Designing a minibinder for a Nitrospira DUF2442 protein

The target is a DUF2442 domain-containing protein from Nitrospira: MVTNEPRISTIEVSDETITAQLTDGRKISVPLVWSWRLTNATPEQRKNFQIIGNGHGVHWPDVDEDISAIGMLEGLPARPVKHPV

The starting binder has 86 residues: SETLLEAASRLVEEMKEAGRQRDFEALEALAEELERVVRERAPTREDRERVRRRFMRFQVAAADAGLDGAPEVIEVQDRMARVLSQ

A model of the two together, with the target as the first chain:
């Protein structure tokens, strides 16, 4: 049976939110502060994103951030609180 | 013994190498092994999200290498999305 895995068609980053438009018509917004890397990014860096995995996720190369469609739906923060070395 | 995240990271690195070599038989076998690891050792959505973040590194590498349009890579990505989403 085919499952309805969410797929992102596009993404928008504002000063307060990260908003995904899904291919099935839903819109999902999560707080920008869930991503330390996007919070500290310039507007140009925020706009420079790449849809990956045929819509299963988004990658921002300038800040090396990844966000999954499922992660947004399940309310999982984009990055752990501990900063990687 | 090898933790969940150590196993996922190892398998993802091997998948990235298989992709660079265009060894799609190896890639498929590695995806099957990662699926088994997830089904056996990642019972919570938090565990699955941790594995998903590792697997996204393969997805980025595949896109950077121009392989994300290859049918074999598309199949692996869709398979893992289903496994990880339940």
């Amino acid at each position: 049976m085919v499952t309805n895995e969410p797929r992102i068609s596009t993404i928008e980053v504002s000063d307060e939110t990260i908003t995904a438009q899904l291919t099935d018509g839903r819109k999902i917004s999560v707080p920008l502060v869930w991503s330390w890397r996007l919070t500290n990014a310039t507007p140009e860096q925020r706009k420079n994103f790449q849809i990956i995995g045929n819509g299963h996720g988004v990658h921002w190369p300038d800040v090396d951030e990844d966000i999954s469609a499922i992660g947004m739906l399940e309310g999982l923060p984009a990055r752990p609180v501990k900063h990687p070395v | 013994s090898e933790t969940l995240l150590e196993a996922a990271s190892r398998l993802v690195e091997e998948m990235k190498e298989a992709g660079r070599q265009r060894d799609f038989e190896a890639l498929e076998a590695l995806a099957e092994e990662l699926e088994r690891v997830v089904r056996e050792r990642a019972p919570t959505r938090e565990d699955r999200e941790r594995v998903r973040r590792r697997f996204m590194r393969f997805q980025v590498a595949a896109a950077d290498a121009g392989l994300d349009g290859a049918p074999e890579v598309i199949e692996v990505q869709d398979r893992m999305a289903r496994v990880l989403s339940q």

The target's site spans strands carrying Ile52, His56, His59 and the acidic Asp64, Glu65 and Asp66, plus nearby loops and a helix. The binder faces it with helices 3 and 4. All structures and binding effects here are computed, not measured. Each trial mutates the best design so far, called the template.

1. Is the Met56Lys, Asp64Glu variant a weaker or stronger partner? The binder's Met56 lies against target Asp66, Ile67 and Ser68, while its Asp64 grazes target Gln50. Much weaker, the prediction says. No reliable bound arrangement emerges. Burying a charge in methionine's place may be costly, though the two mutations can't be separated.

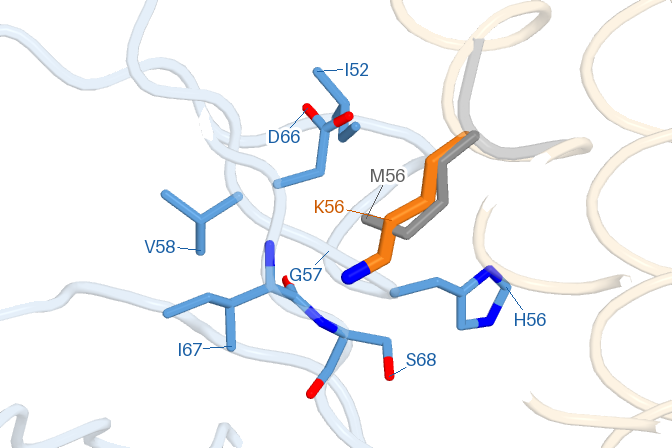
Met56Lys overlaid on the template's pose near target Asp66, Ile67 and Ser68, with the old side chain gray, the new one orange and target residues blue. Only one of the repeated predictions is pictured each time, with dashes for its possible hydrogen bonds; the description keeps to bonds found in a majority of the models.

2. Is Arg57Tyr with Val60Phe worth pursuing? The binder's Arg57 forms salt bridges with target Asp64 and Asp66, and its Val60 rests on target His59. No, predicted binding is far worse. The complex becomes uncertain, perhaps through lost charge pairing, crowding by two aromatic rings, or both.

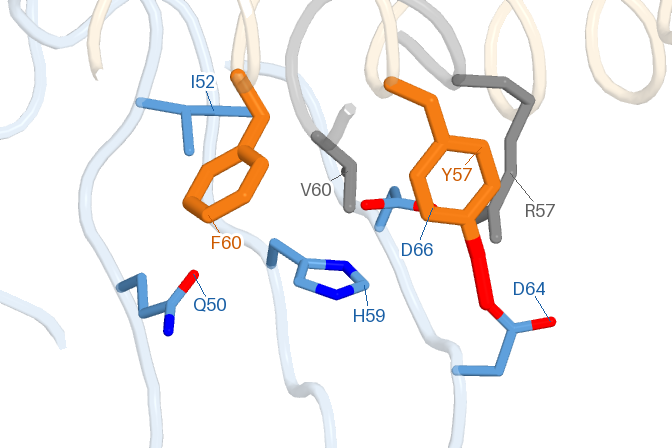
Arg57Tyr and Val60Phe near target His59, Asp64 and Asp66.

3. How does binding shift with Arg52Gln and Ala81Arg? The binder's Arg52 leans on target Ser68 and Ile70, and its Ala81 on target His56. It shifts sharply downward in the model, which finds no convincing placement. Glutamine may reach too little of the surface, or arginine may not fit alanine's space.

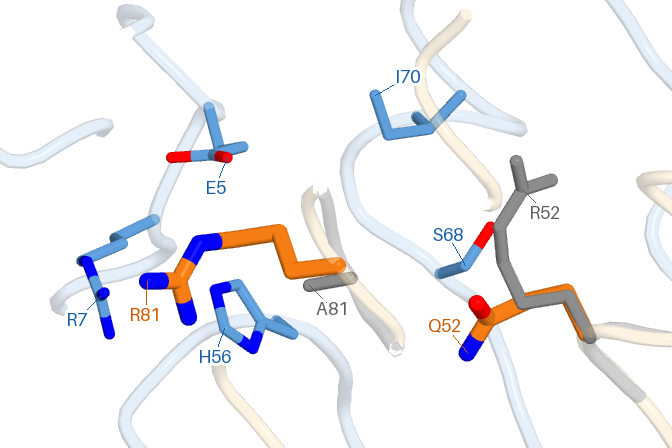
Arg52Gln and Ala81Arg overlaid on the template's pose near target His56, Ser68 and Ile70.

4. Are Arg57Lys and Gln77Asn harmful or helpful? The binder's Arg57 pairs with the two target aspartates, while its Gln77 only brushes target Gly53 and His56. Helpful, by prediction, and this becomes the template. Lys57 keeps both salt bridges. Asn77 settles against Gly53 and hydrogen-bonds to target Asn54, as does the backbone of binder Asp68. Shorter side chains may fit more snugly, but neither mutation can claim the gain alone.

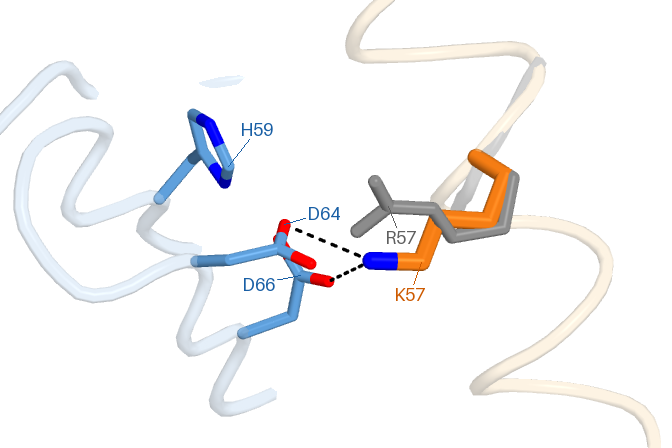
Arg57Lys beside target His59, Asp64 and Asp66.

5. Is Met56Gln a downgrade? In this template, binder Met56 touches target Ile52, Gly57, Asp66, Ile67 and Ser68. Yes, a large predicted downgrade. No dependable complex is found. Glutamine is similar in size but polar, which suggests that this spot needs methionine's flexible, greasy side chain.

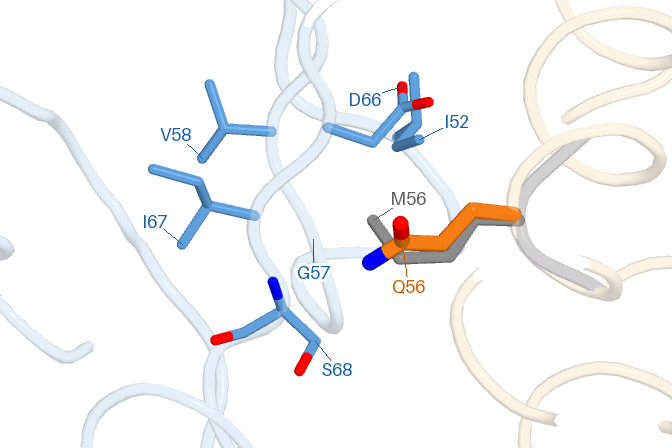
Met56Gln overlaid on the template's pose near target Ile52, Asp66, Ile67 and Ser68.

6. Does Arg52Tyr with Lys57Ala compromise binding? The binder's Arg52 contacts target Ser68 and Ile70, and its Lys57 bridges target Asp64 and Asp66. Yes, computed binding falls. Tyr52 keeps only Ser68, Ala57 makes no lasting contact, and binder Met56 loses target Ile67. The missing salt bridges are a plausible cause, though tyrosine may contribute.

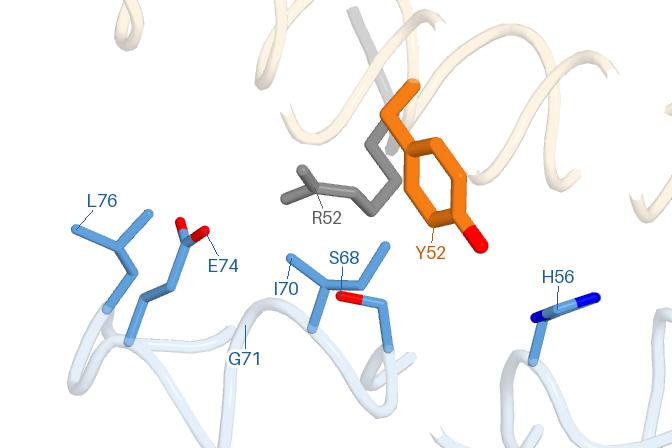
Arg52Tyr near target Ser68 and Ile70.

7. Does Asn77Ser make a weaker or stronger partner? The binder's Asn77 sits against target Gly53 and hydrogen-bonds to Asn54. Apparently neither, as modelled, so the template stays. Ser77 only skims Gly53 and target His56. Binder Asp68 and Ile74 lose Asn54, and binder Ser85 loses its hydrogen bond to target Glu5, so these contacts seem dispensable here.

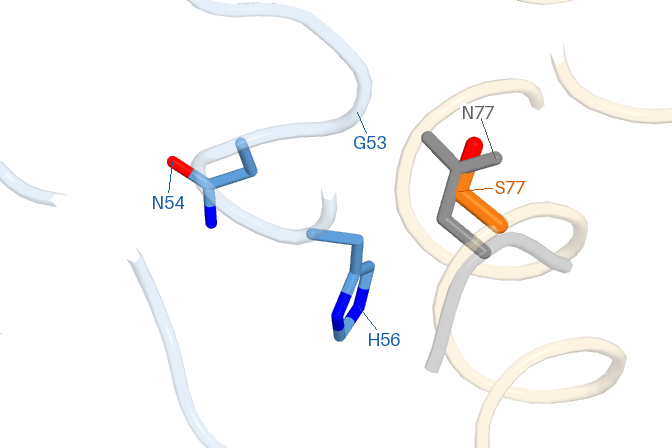
Asn77Ser beside target Gly53, Asn54 and His56.

8. Is Lys57Asn worth pursuing? The binder's Lys57 again starts out paired with target Asp64 and Asp66. No, it is predicted to bind worse. Short, neutral Asn57 holds neither aspartate. As a lone mutation, it is good evidence that this acidic patch favors a long, positive side chain.

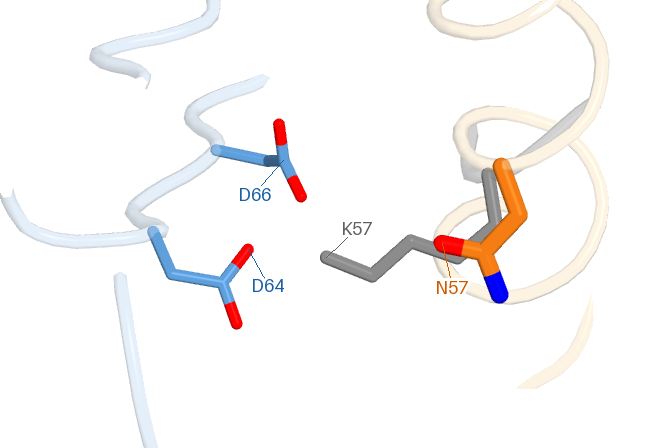
Lys57Asn near target Asp64 and Asp66.

9. Which way does binding move, if at all, with Asp78Trp? The binder's Asp78, on helix 4, makes a salt bridge with target Arg7 and a hydrogen bond with His56. Steeply downward, in the prediction. The binder has no well-defined position, probably because a bulky, neutral ring cannot replace a small carboxylate between two polar partners.

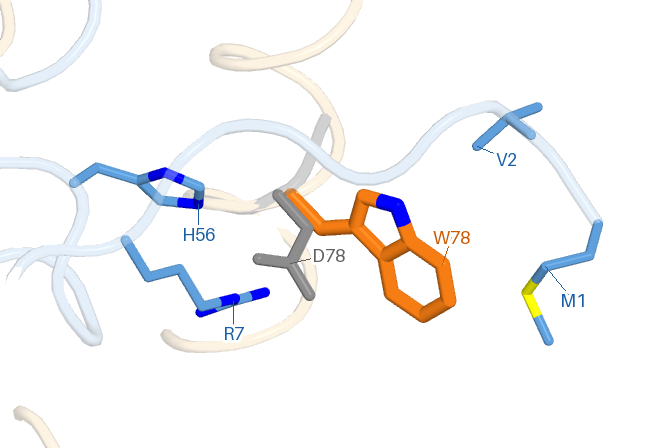
Asp78Trp overlaid on the template's pose near target Arg7 and His56.

10. Do Arg52Lys and Arg53Leu harm or help the complex? The binder's Arg52 rests on target Ser68 and Ile70, while its Arg53 pairs with target Glu65 and hydrogen-bonds to the Asp66 backbone. They are predicted to harm it badly. No trustworthy pose results. Leucine can make neither polar interaction, though the change at 52 could also matter.

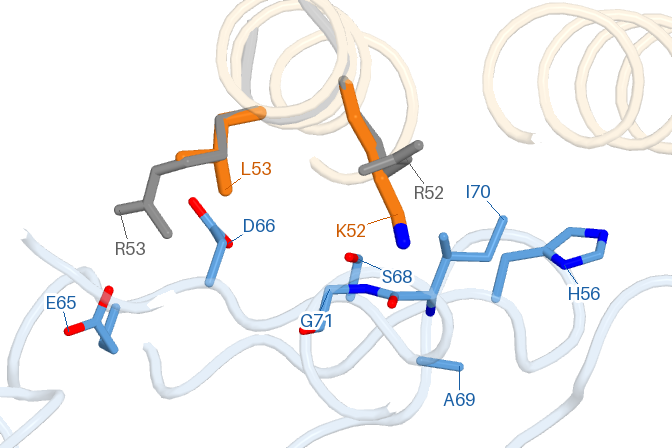
Arg52Lys and Arg53Leu overlaid on the template's pose near target Glu65, Asp66, Ser68 and Ile70.

11. Should Arg53Lys with Ser85Thr count as a downgrade? The binder's Arg53 holds target Glu65 and the Asp66 backbone, and its Ser85 hydrogen-bonds to target Glu5. Yes, a severe one in the model. Yet Lys53 keeps both interactions, and Thr85 trades Glu5 for packing against target Ile70. The contacts don't explain so large a drop.

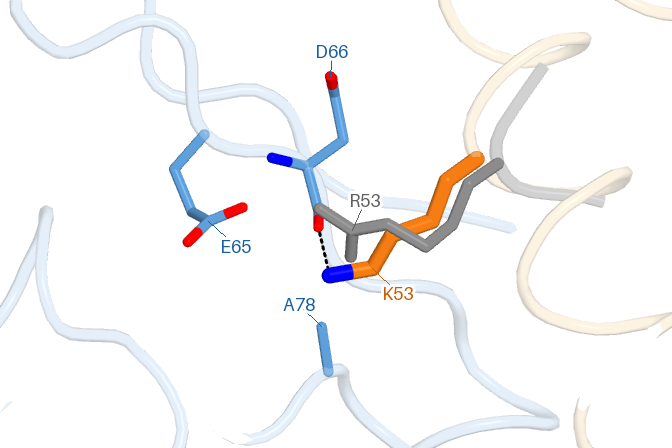
Arg53Lys near target Glu65, Asp66 and Ala78.

12. Does Ala63His compromise binding? The binder's Ala63, on helix 3, hardly reaches target Gln50 and Ile52. No, predicted binding improves, and this is the new template. His63 packs against both residues, so its ring probably fills space that alanine left empty. Binder Arg45 and Arg53 also pick up target Glu74 and Ala78, respectively.

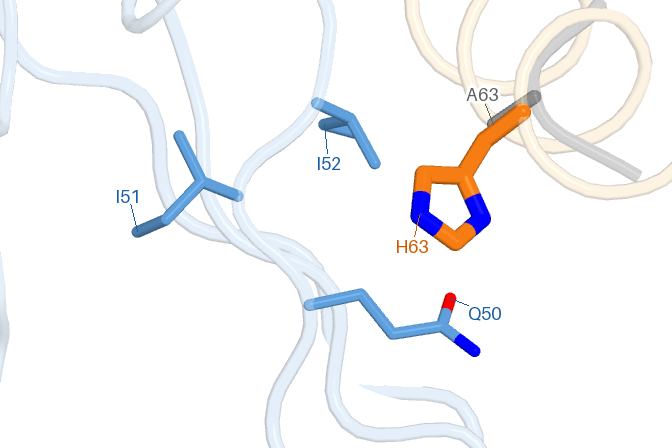
Ala63His beside target Gln50, Ile51 and Ile52.

13. Is the Glu28Leu, Pro43Lys variant weaker or stronger? Neither binder residue, one on helix 2 and one in a loop, consistently touches the target. Neither, the calculation suggests, and the template is unchanged. The replacements also stay clear of the target, which probably explains the tie. Binder Arg45 and Arg53 lose their latest contacts without evident cost.

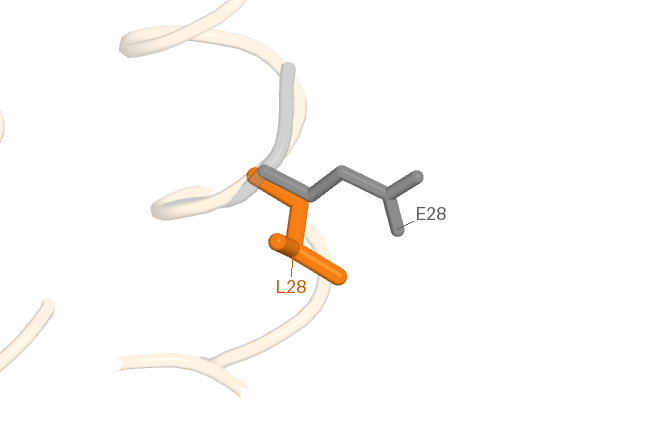
Glu28Leu, with no target residue close enough to draw.

14. Is Arg45Tyr worth pursuing? The binder's Arg45 lies against target Glu74. Not for binding, which is predicted to stay about level, so arginine remains. Tyr45 touches both Glu74 and target Leu76, while binder Arg53 loses target Ala78. This position appears not to depend on a positive charge.

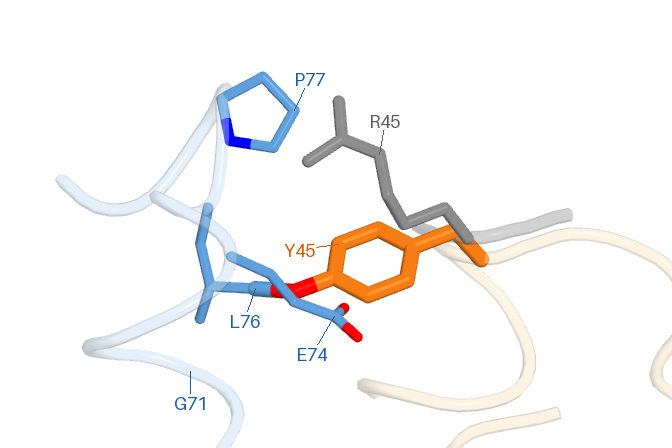
Arg45Tyr near target Glu74 and Leu76.

15. How does binding shift with Gln59Trp and Asp64Tyr? The binder's Gln59 contacts target Ile52 and Gly53, and its Asp64 grazes target Gln50. It shifts downward in the model. Trp59 adds target His56 and Gly57, and Tyr64 hydrogen-bonds to Gln50, but binder Arg45, Arg52 and Arg53 each lose a contact. The large rings may lever helix 3 out of position.

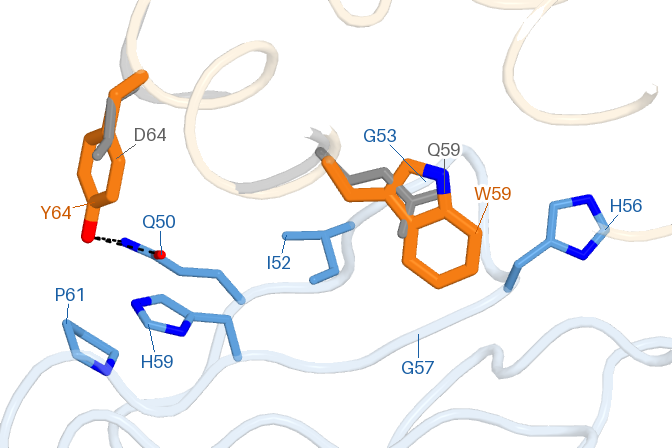
Gln59Trp and Asp64Tyr near target Gln50, Ile52, Gly53 and His56.

16. Are Asp64Gln and Asn77Arg harmful or helpful? The binder's Asp64 is just within reach of target Gln50, and its Asn77 engages target Gly53 and Asn54. Very harmful, by prediction. Gln64 has no stable partner, Arg77 keeps only Gly53, and binder Gln59 loses target Ile52 and Gly53. Serine gave up the Asn54 bond harmlessly, so arginine's bulk or charge, or the change at 64, is a likelier cause.

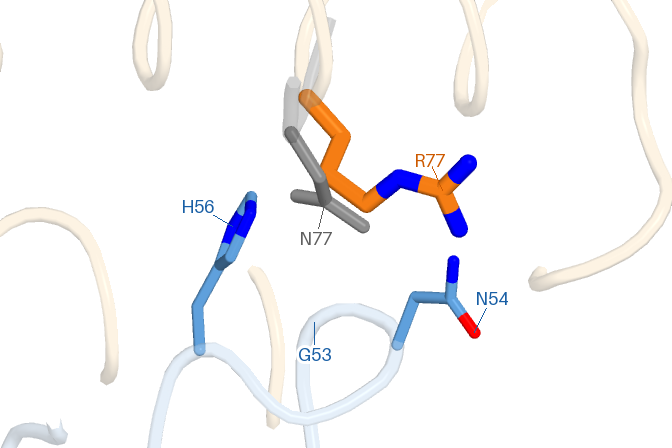
Asn77Arg beside target Gly53, Asn54 and His56.

17. Is Glu49Leu with Met56Val a downgrade? The binder's Glu49 touches target Leu76, and its Met56 covers target Asp66, Ile67 and Ser68. Yes, a major computed downgrade. Leu49 makes no steady contact, Val56 reaches only Asp66, and binder Lys57 loses its bridge to target Asp64. Valine is nonpolar but may be too short, although Leu49 could share the blame.

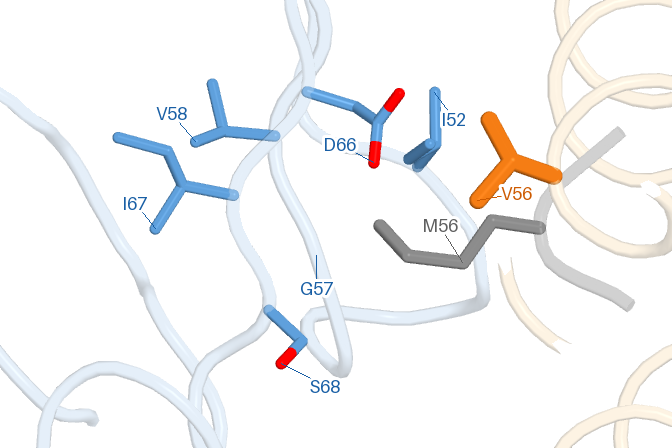
Met56Val near target Asp66, Ile67 and Ser68.

18. Does Arg45Phe with Asp68Gly compromise binding? The binder's Arg45 meets target Glu74, and the backbone of its loop residue Asp68 hydrogen-bonds to target Asn54. Yes, predicted binding weakens. Phe45 touches Glu74 and Leu76 as tyrosine did, while Gly68 loses hold of the target. Since tyrosine was tolerated, a glycine-loosened loop is a reasonable suspect, though untested alone.

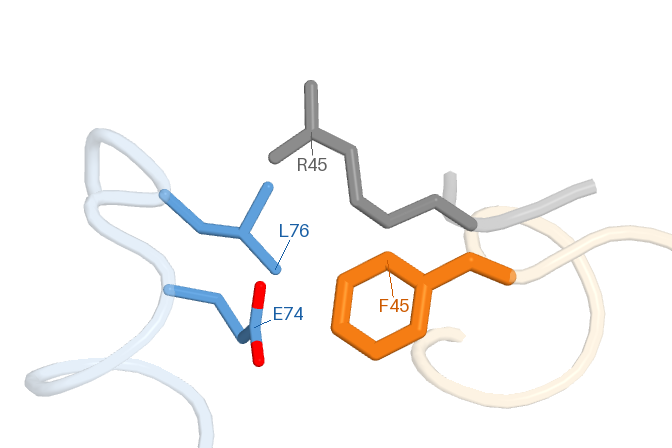
Arg45Phe near target Glu74 and Leu76.

The best design comes from trial 12 and carries Arg57Lys, Ala63His and Gln77Asn. It is predicted to bind far better than the start, with a confidently modelled interface: SETLLEAASRLVEEMKEAGRQRDFEALEALAEELERVVRERAPTREDRERVRRRFMKFQVAAHDAGLDGAPEVIEVNDRMARVLSQ

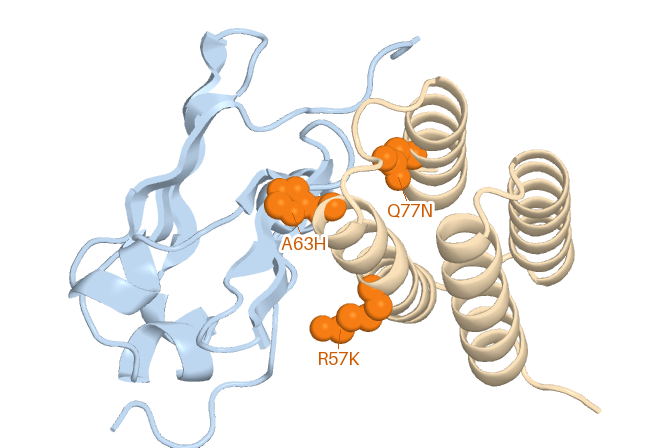
The final complex, with the target pale blue, the binder pale orange and side chains that differ from the start as orange spheres.

So what does this target want? On the binder's helix 3, the predictions favor a long, nonpolar methionine at 56 against target Asp66 to Ser68, a positive residue at 57 for Asp64 and Asp66, and histidine at 63 against Gln50 and Ile52. They also favor keeping the arginines at 52 and 53, although these were only changed alongside other mutations. On helix 4, they favor aspartate at 78 for target Arg7 and His56, and a small polar residue at 77. Binder position 45 is more forgiving.

The predictions argue against polar or short side chains at binder position 56, neutral ones at 57, and tryptophan at 78. Designs with bulky replacements at 59, 60, 77 or 81, or glycine at 68, also fared poorly, though always with a second mutation present. Extra contacts at one position seem to help only when the rest of the interface stays seated.